The surface this binder covers runs across the β-strands of UPF0250 protein DFK12_07795, from Nitrosomonadales, and continues onto a helix and nearby loops. It mixes hydrophobic side chains with charged ones. The binder is a helical minibinder of 82 residues.

Target sequence: MNQPDQNELKHSFVEYPCDFPLKIFGQQQAGFAQAVLEVVTKHDPGFAAASMEMRASKTARYVSLTCTIRATSREQLDAIYQELCDHPMVVMVL

Starting design: SNLTEKEFVLLLLERFVEIHRKNGLDEAAEIYEELLEKFKANGLEIDEEEVKERAKQAARTITPEDARKIAAELDKALGEIP

At the outset, the binder's first helix lies against target Phe25, Tyr62 and the strand from Val91 to Leu94. Its third helix approaches the target helix near Asp78, and its fourth crosses the strands from target Phe20 to Ser57.

Every structure and outcome here is predicted by computation, and none has been measured. Each step applies three mutations together to the best design so far, the incumbent, so explanations involving any one residue are inferences.

The first step changes binder Phe8 to Lys, Glu48 to Phe and Leu78 to Ala. Predicted binding is greatly reduced, and the complex cannot be modelled reliably. Phe8 had rested on target Phe25 and Tyr62, while Leu78 covered target Phe25, Ser64 and Arg55 through Ser57. Glu48 had no steady partner, so the loss of two hydrophobic contacts is the likelier cause.

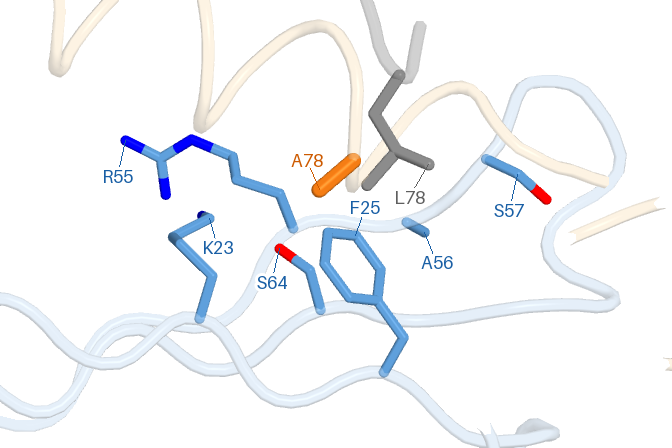
Leu78 to Ala near target Phe25, Arg55 and Ser64, with the old side chain gray, the new one orange and target residues blue. These views use one predicted model apiece and draw its polar contacts as dashes; the discussion ignores those that don't recur across predictions.

Again from the starting design, Leu12 to Ser, Asp75 to Tyr and Gly79 to His are predicted to be strongly deleterious, with no dependable pose. Serine is a small, polar substitute for a leucine that touched target Phe25, Met92 and Leu94. Tyrosine cannot reproduce the salt bridge from Asp75 to target Lys23. Gly79 had only grazed the target.

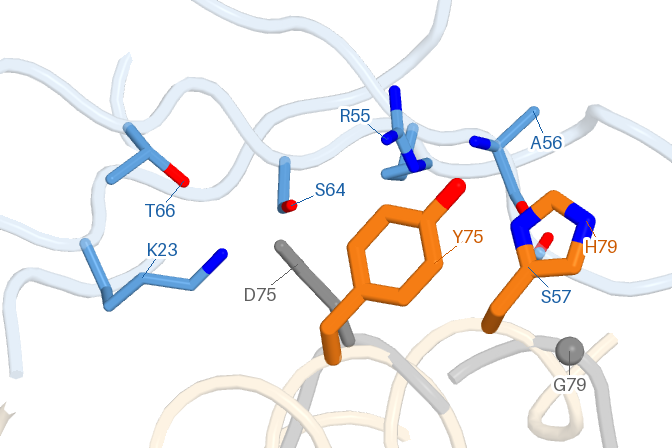
Asp75 to Tyr and Gly79 to His beside target Lys23, Arg55 and Ala56.

Next come Glu48 to Arg, Lys52 to Arg and Ala71 to Asp, and predicted binding is improved. On the third helix, Arg48 now hydrogen bonds to the backbone of target Cys85, His87 and Val90. Arg52 lies along target Gln82 and Cys85 and pairs with Asp86, where lysine hardly made contact. On the fourth helix, Asp71 turns simple packing against target Lys23 into a salt bridge, despite target Glu53 nearby. Better charge matching plausibly helps, and this design becomes the incumbent.

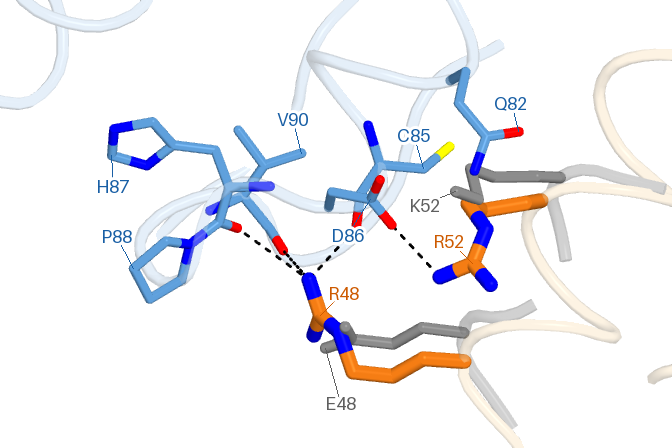
Lys52 to Arg and Glu48 to Arg with target Cys85, Asp86, His87 and Val90.

Adding Glu5 to Leu, Ala59 to Phe and Arg68 to Tyr gives a design predicted to bind better. Alanine reached only target Tyr81, whereas Phe59 fills a hydrophobic pocket lined by target Phe20, Leu22, Leu77, Tyr81 and Leu94. Leu5 gives up a hydrogen bond to target Gln27 but stays on Val91, and Tyr68 lies against target Asp19 and Pro21. Filling the pocket is the most appealing explanation, though it is not isolated. All three mutations are carried forward.

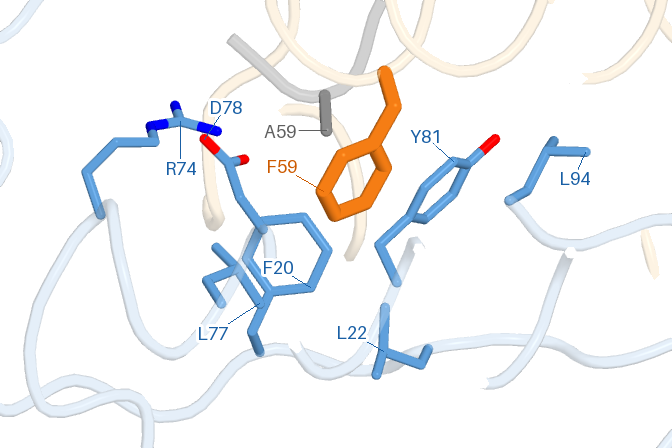
Ala59 to Phe among target Phe20, Leu22, Leu77, Tyr81 and Leu94.

On this new incumbent, Val9 to Ala, His20 to Phe and Leu78 to Phe are predicted to be deleterious. Binder Phe78 keeps leucine's partners and adds target Phe25 and Tyr62, binder Phe20 settles against target Leu94, and Ala9 remains marginal. These contacts do not explain the decline, but they show that more packing need not mean a better design.

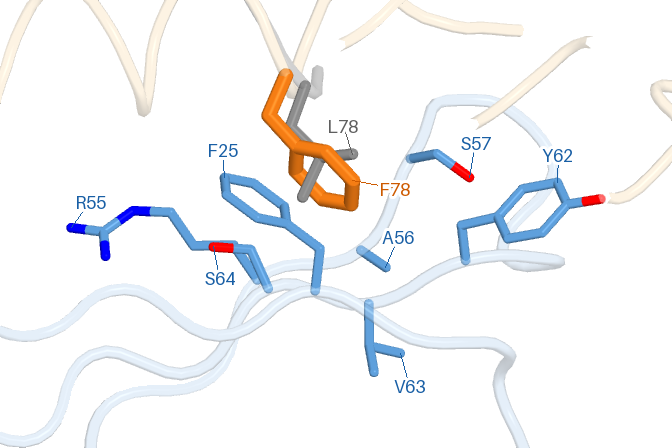
Leu78 to Phe against target Phe25, Arg55, Tyr62 and Ser64.

With Arg48 to Phe, Ala55 to Leu and Gly79 to Ala, predicted binding is essentially unchanged. Position 48 loses its hydrogen bonds to the target backbone, Leu55 picks up target Met92, and position 79 stays at the fringe. Either the gain offsets the loss or the Arg48 bonds contribute little. The incumbent stays.

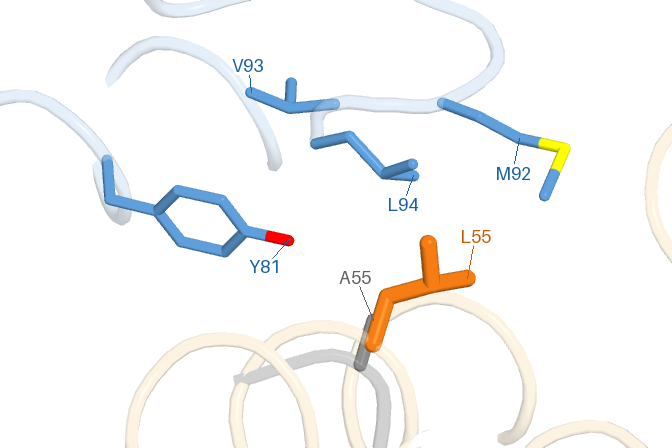
Ala55 to Leu near target Tyr81 and Met92.

A variant carrying Leu5 to Met, Tyr32 to Arg and Asp75 to Tyr is predicted to bind far worse, and its placement on the target is uncertain. In the incumbent, Asp75 pairs with both Lys23 and Arg55 of the target, and a neutral ring would forfeit both salt bridges. Arg32 could also bring a charge close to hydrophobic target Met92 and Leu94, while Met5 alters the side chain resting on target Val91.

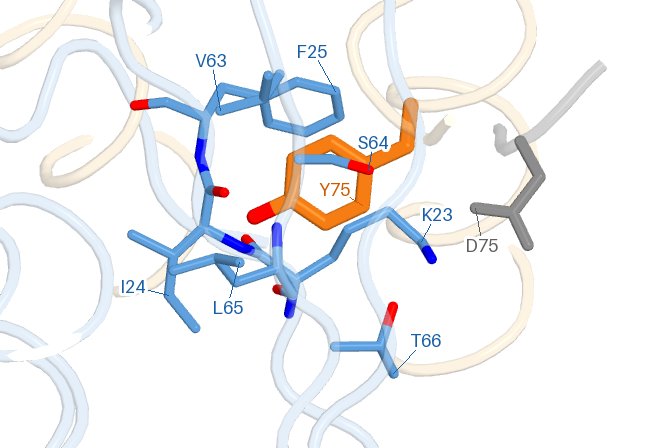
Asp75 to Tyr near target Lys23, Phe25 and Ser64.

The following step makes Leu5 to His, His20 to Leu and Ala67 to Arg. Predicted binding is reduced. His5 adds a hydrogen bond to target Tyr62, and Arg67 bonds to the backbone of target Pro21 and Leu94. However, binder Leu20 finds no steady partner and binder Phe16 loses target Phe25 and Met92. The new polar bonds may not repay the lost hydrophobic packing.

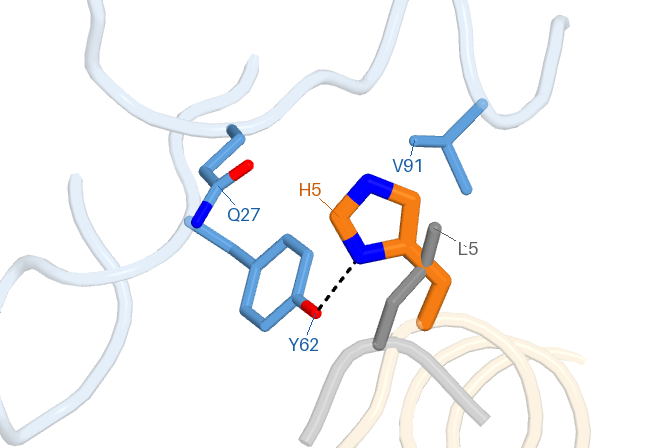
Leu5 to His with target Gln27, Tyr62 and Val91.

Phe8 to Lys, Phe59 to Trp and Ala67 to Ile together are predicted to be highly deleterious. Lys8 still touches target Tyr62, but abandons Phe25 and Val91 and puts a positive charge near target Arg61. Binder Leu3 and Thr4 also lose their backbone hydrogen bonds to target Tyr62. Trp59 stays in the pocket, trading target Leu22 for His11, and Ile67 keeps alanine's partners. The disruption around position 8 looks the most costly.

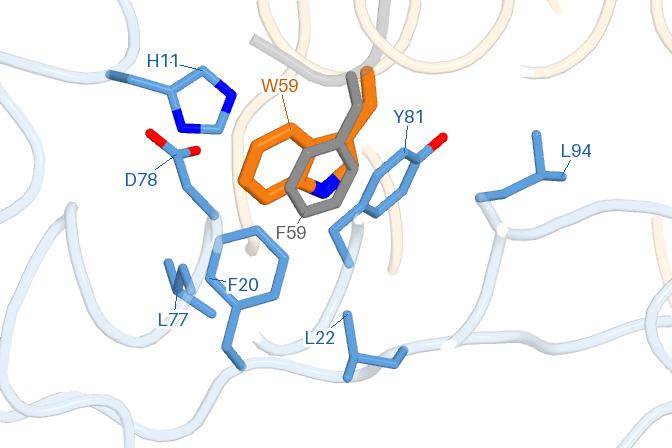
Phe59 to Trp among target His11, Phe20, Leu22 and Tyr81.

After Leu5 to Trp, Phe8 to Trp and Pro64 to Ile, predicted binding is sharply reduced. Trp5 reaches target Gln27, Trp8 holds target Phe25 and Tyr62 but loses Val91, and Ile64 lets go of target Val14. Binder Asp75 also loses its salt bridge to target Arg55. Two bulky rings a helical turn apart may crowd the fit, though the contact changes seem modest for so large a drop.

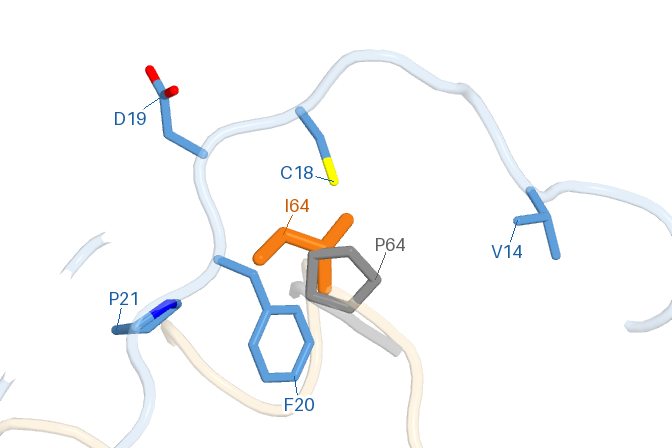
Pro64 to Ile beside target Val14, Cys18 and Phe20.

Combining Phe8 to Lys, Arg52 to Glu and Phe59 to Val yields a design predicted to bind much worse. No trustworthy pose emerges, but the old contacts suggest why. Lysine removes the ring lying on target Phe25, valine is probably too short to fill the pocket by target Leu22, and glutamate places a negative charge where arginine had paired with target Asp86.

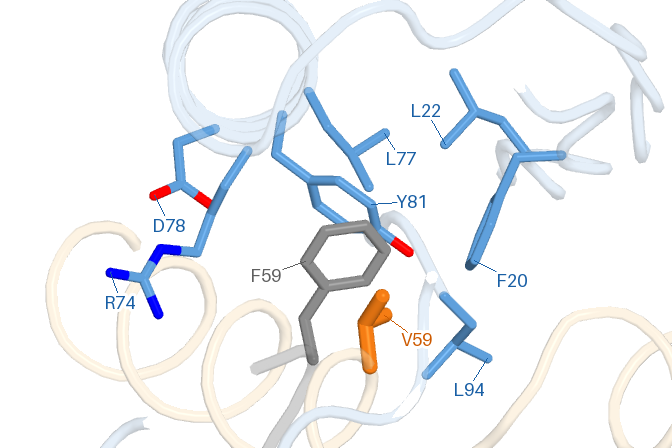
Phe59 to Val with target Phe20, Leu22, Leu77 and Tyr81.

A related step uses Phe8 to Lys, Arg48 to Phe and Phe59 to Val. Predicted binding is again greatly reduced, without a reliable pose. Binder Arg52 is intact this time, so reversing its charge is not needed for the collapse. Suspicion falls on the two lost phenylalanines that both variants have in common.

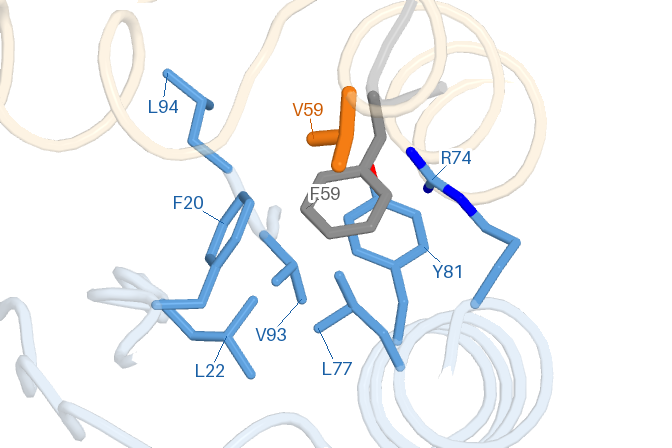
Phe59 to Val, overlaid on the earlier pose, near target Leu22, Tyr81 and Leu94.

The set Phe8 to Ile, Arg48 to Phe and Arg60 to Phe is predicted to be strongly deleterious. Ile8 keeps target Phe25 and Tyr62 but misses Val91, and binder Phe16 slips off target Phe25. Phe60 exchanges a salt bridge with target Asp78 for packing along that helix, while Phe48 has no steady contact. Hydrophobicity alone may be insufficient at position 8, where the flat ring's shape could matter too.

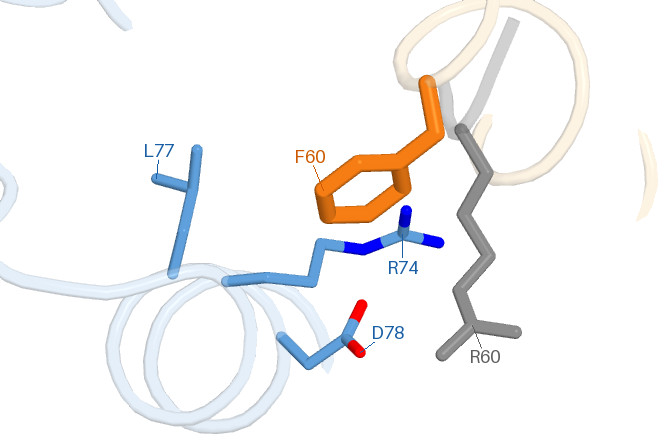
Arg60 to Phe against target Arg74, Leu77 and Asp78.

With Leu12 to Ile, Arg52 to Val and Phe59 to Tyr, the binder is predicted to bind worse. Tyr59 hydrogen bonds to target Asp78 and no longer touches target Phe20, Leu22 or Leu94, as though its hydroxyl draws the ring away from the hydrophobic pocket. Val52 lies on the target helix but cannot pair with Asp86. Ile12 keeps leucine's partners, although neighbouring Phe8 and Phe16 lose some packing.

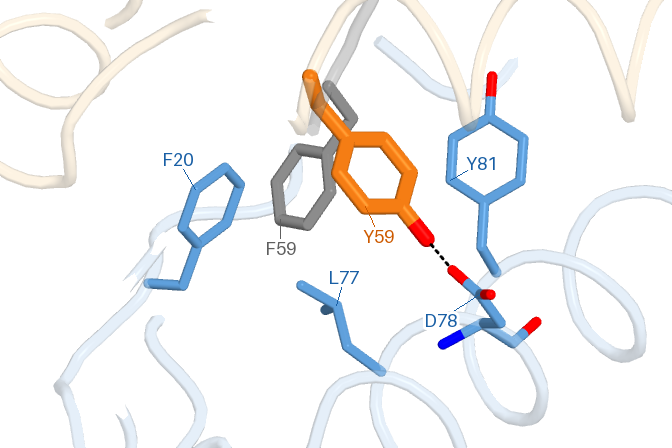
Phe59 to Tyr with target Phe20, Leu77, Asp78 and Tyr81.

Ser1 to Lys, Phe16 to Met and Arg48 to Tyr are predicted to be roughly neutral. Met16 retains target Met92 and Leu94 while losing Phe25, which binder Leu78 now touches. A flexible hydrophobic side chain therefore seems acceptable here. Neither Lys1 nor Tyr48 engages the target steadily, and the incumbent is retained.

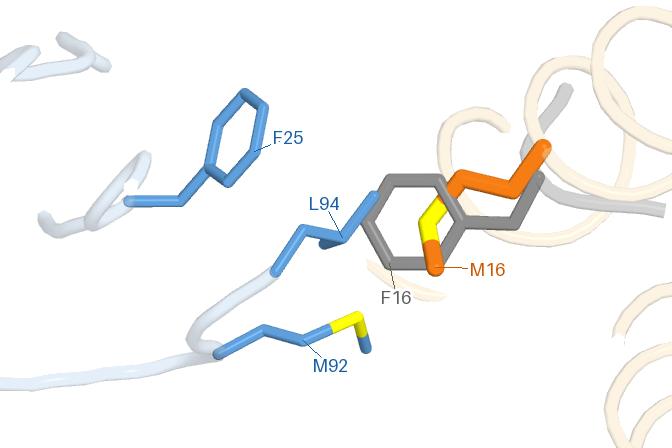
Phe16 to Met near target Phe25, Met92 and Leu94.

Another step introduces Leu5 to Thr, His20 to Phe and Ile81 to Asn, and predicted binding is much reduced. Thr5 gains a hydrogen bond to target Gln27 but leaves Val91, and binder Leu3 stops packing against target Tyr62. Binder Phe20 meets target Leu94, while Asn81 preserves the backbone bond to target Lys58. Weaker packing near the binder's N-terminus may contribute, but the contacts only partly explain a loss this large.

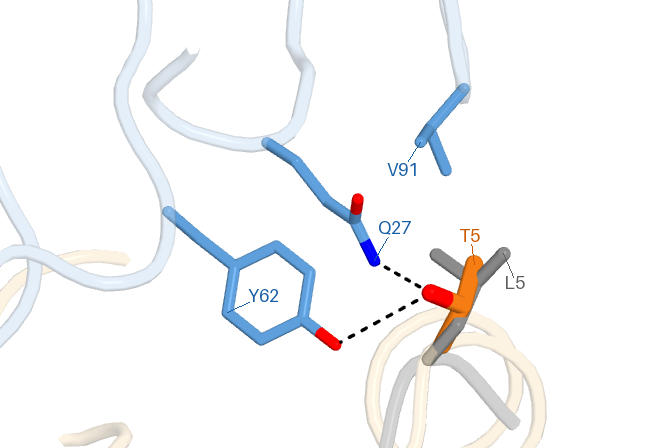
Leu5 to Thr beside target Gln27, Tyr62 and Val91.

For Arg48 to Thr, Arg60 to Trp and Pro64 to Leu, predicted binding is about the same, so the incumbent stands. Trp60 lies along target Arg74, Leu77 and Asp78, and binder Lys56 takes over the salt bridge to Asp78, perhaps compensating. Leu64 keeps target Cys18 and Phe20 but not Val14. Thr48 drops arginine's hydrogen bonds, again suggesting that they are dispensable.

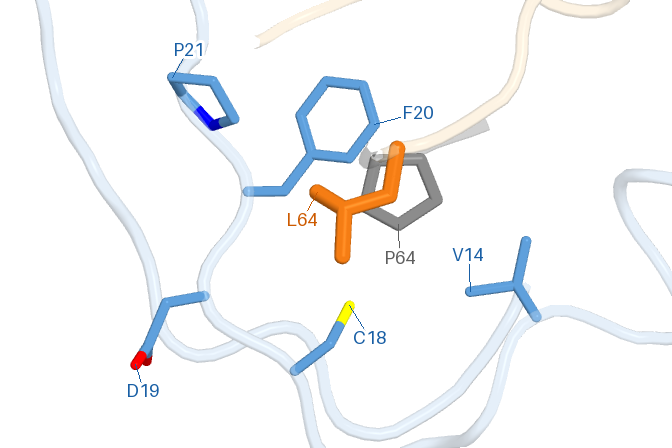
Pro64 to Leu near target Val14, Cys18 and Phe20.

The best design overall is the one from the fourth step, predicted to bind far better than the start and with a confidently modelled interface. It carries Glu5 to Leu, Glu48 to Arg, Lys52 to Arg, Ala59 to Phe, Arg68 to Tyr and Ala71 to Asp.

Final design: SNLTLKEFVLLLLERFVEIHRKNGLDEAAEIYEELLEKFKANGLEIDREEVRERAKQAFRTITPEDAYKIDAELDKALGEIP

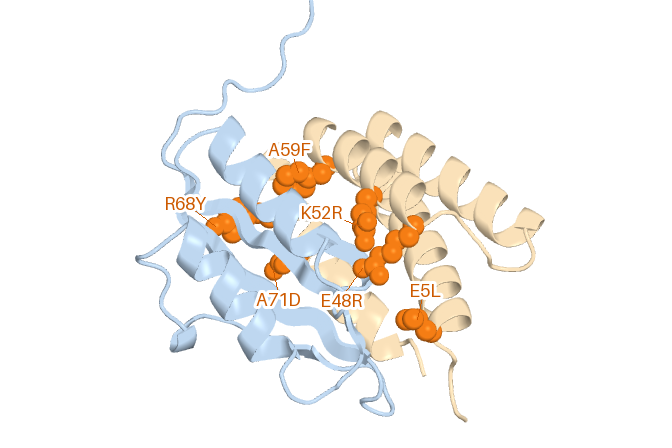
The final complex, with the target pale blue, the binder pale orange and side chains that differ from the start as orange spheres.

For this target, the predictions favor two hydrophobic anchors. One is binder Phe8 on target Phe25, Tyr62 and Val91, supported by Leu5, Leu12 and either Phe or Met at position 16. The other is binder Phe59 in the pocket between the target's strands and helix. Around them, the favored design matches charges, with binder Asp71 and Asp75 facing target Lys23, Asp75 also reaching target Arg55, and binder Arg52 facing target Asp86. It also keeps Leu78 on the strands and its N-terminal backbone bonded to target Tyr62.

Binder positions 48, 60 and 64 appear more forgiving. The predictions argue against replacing Phe8, since every variant that does so fares far worse, albeit always alongside other mutations. They also disfavor a smaller, larger or more polar side chain at 59, tyrosine at 75, alanine or phenylalanine at 78, and trading hydrophobic packing for extra hydrogen bonds.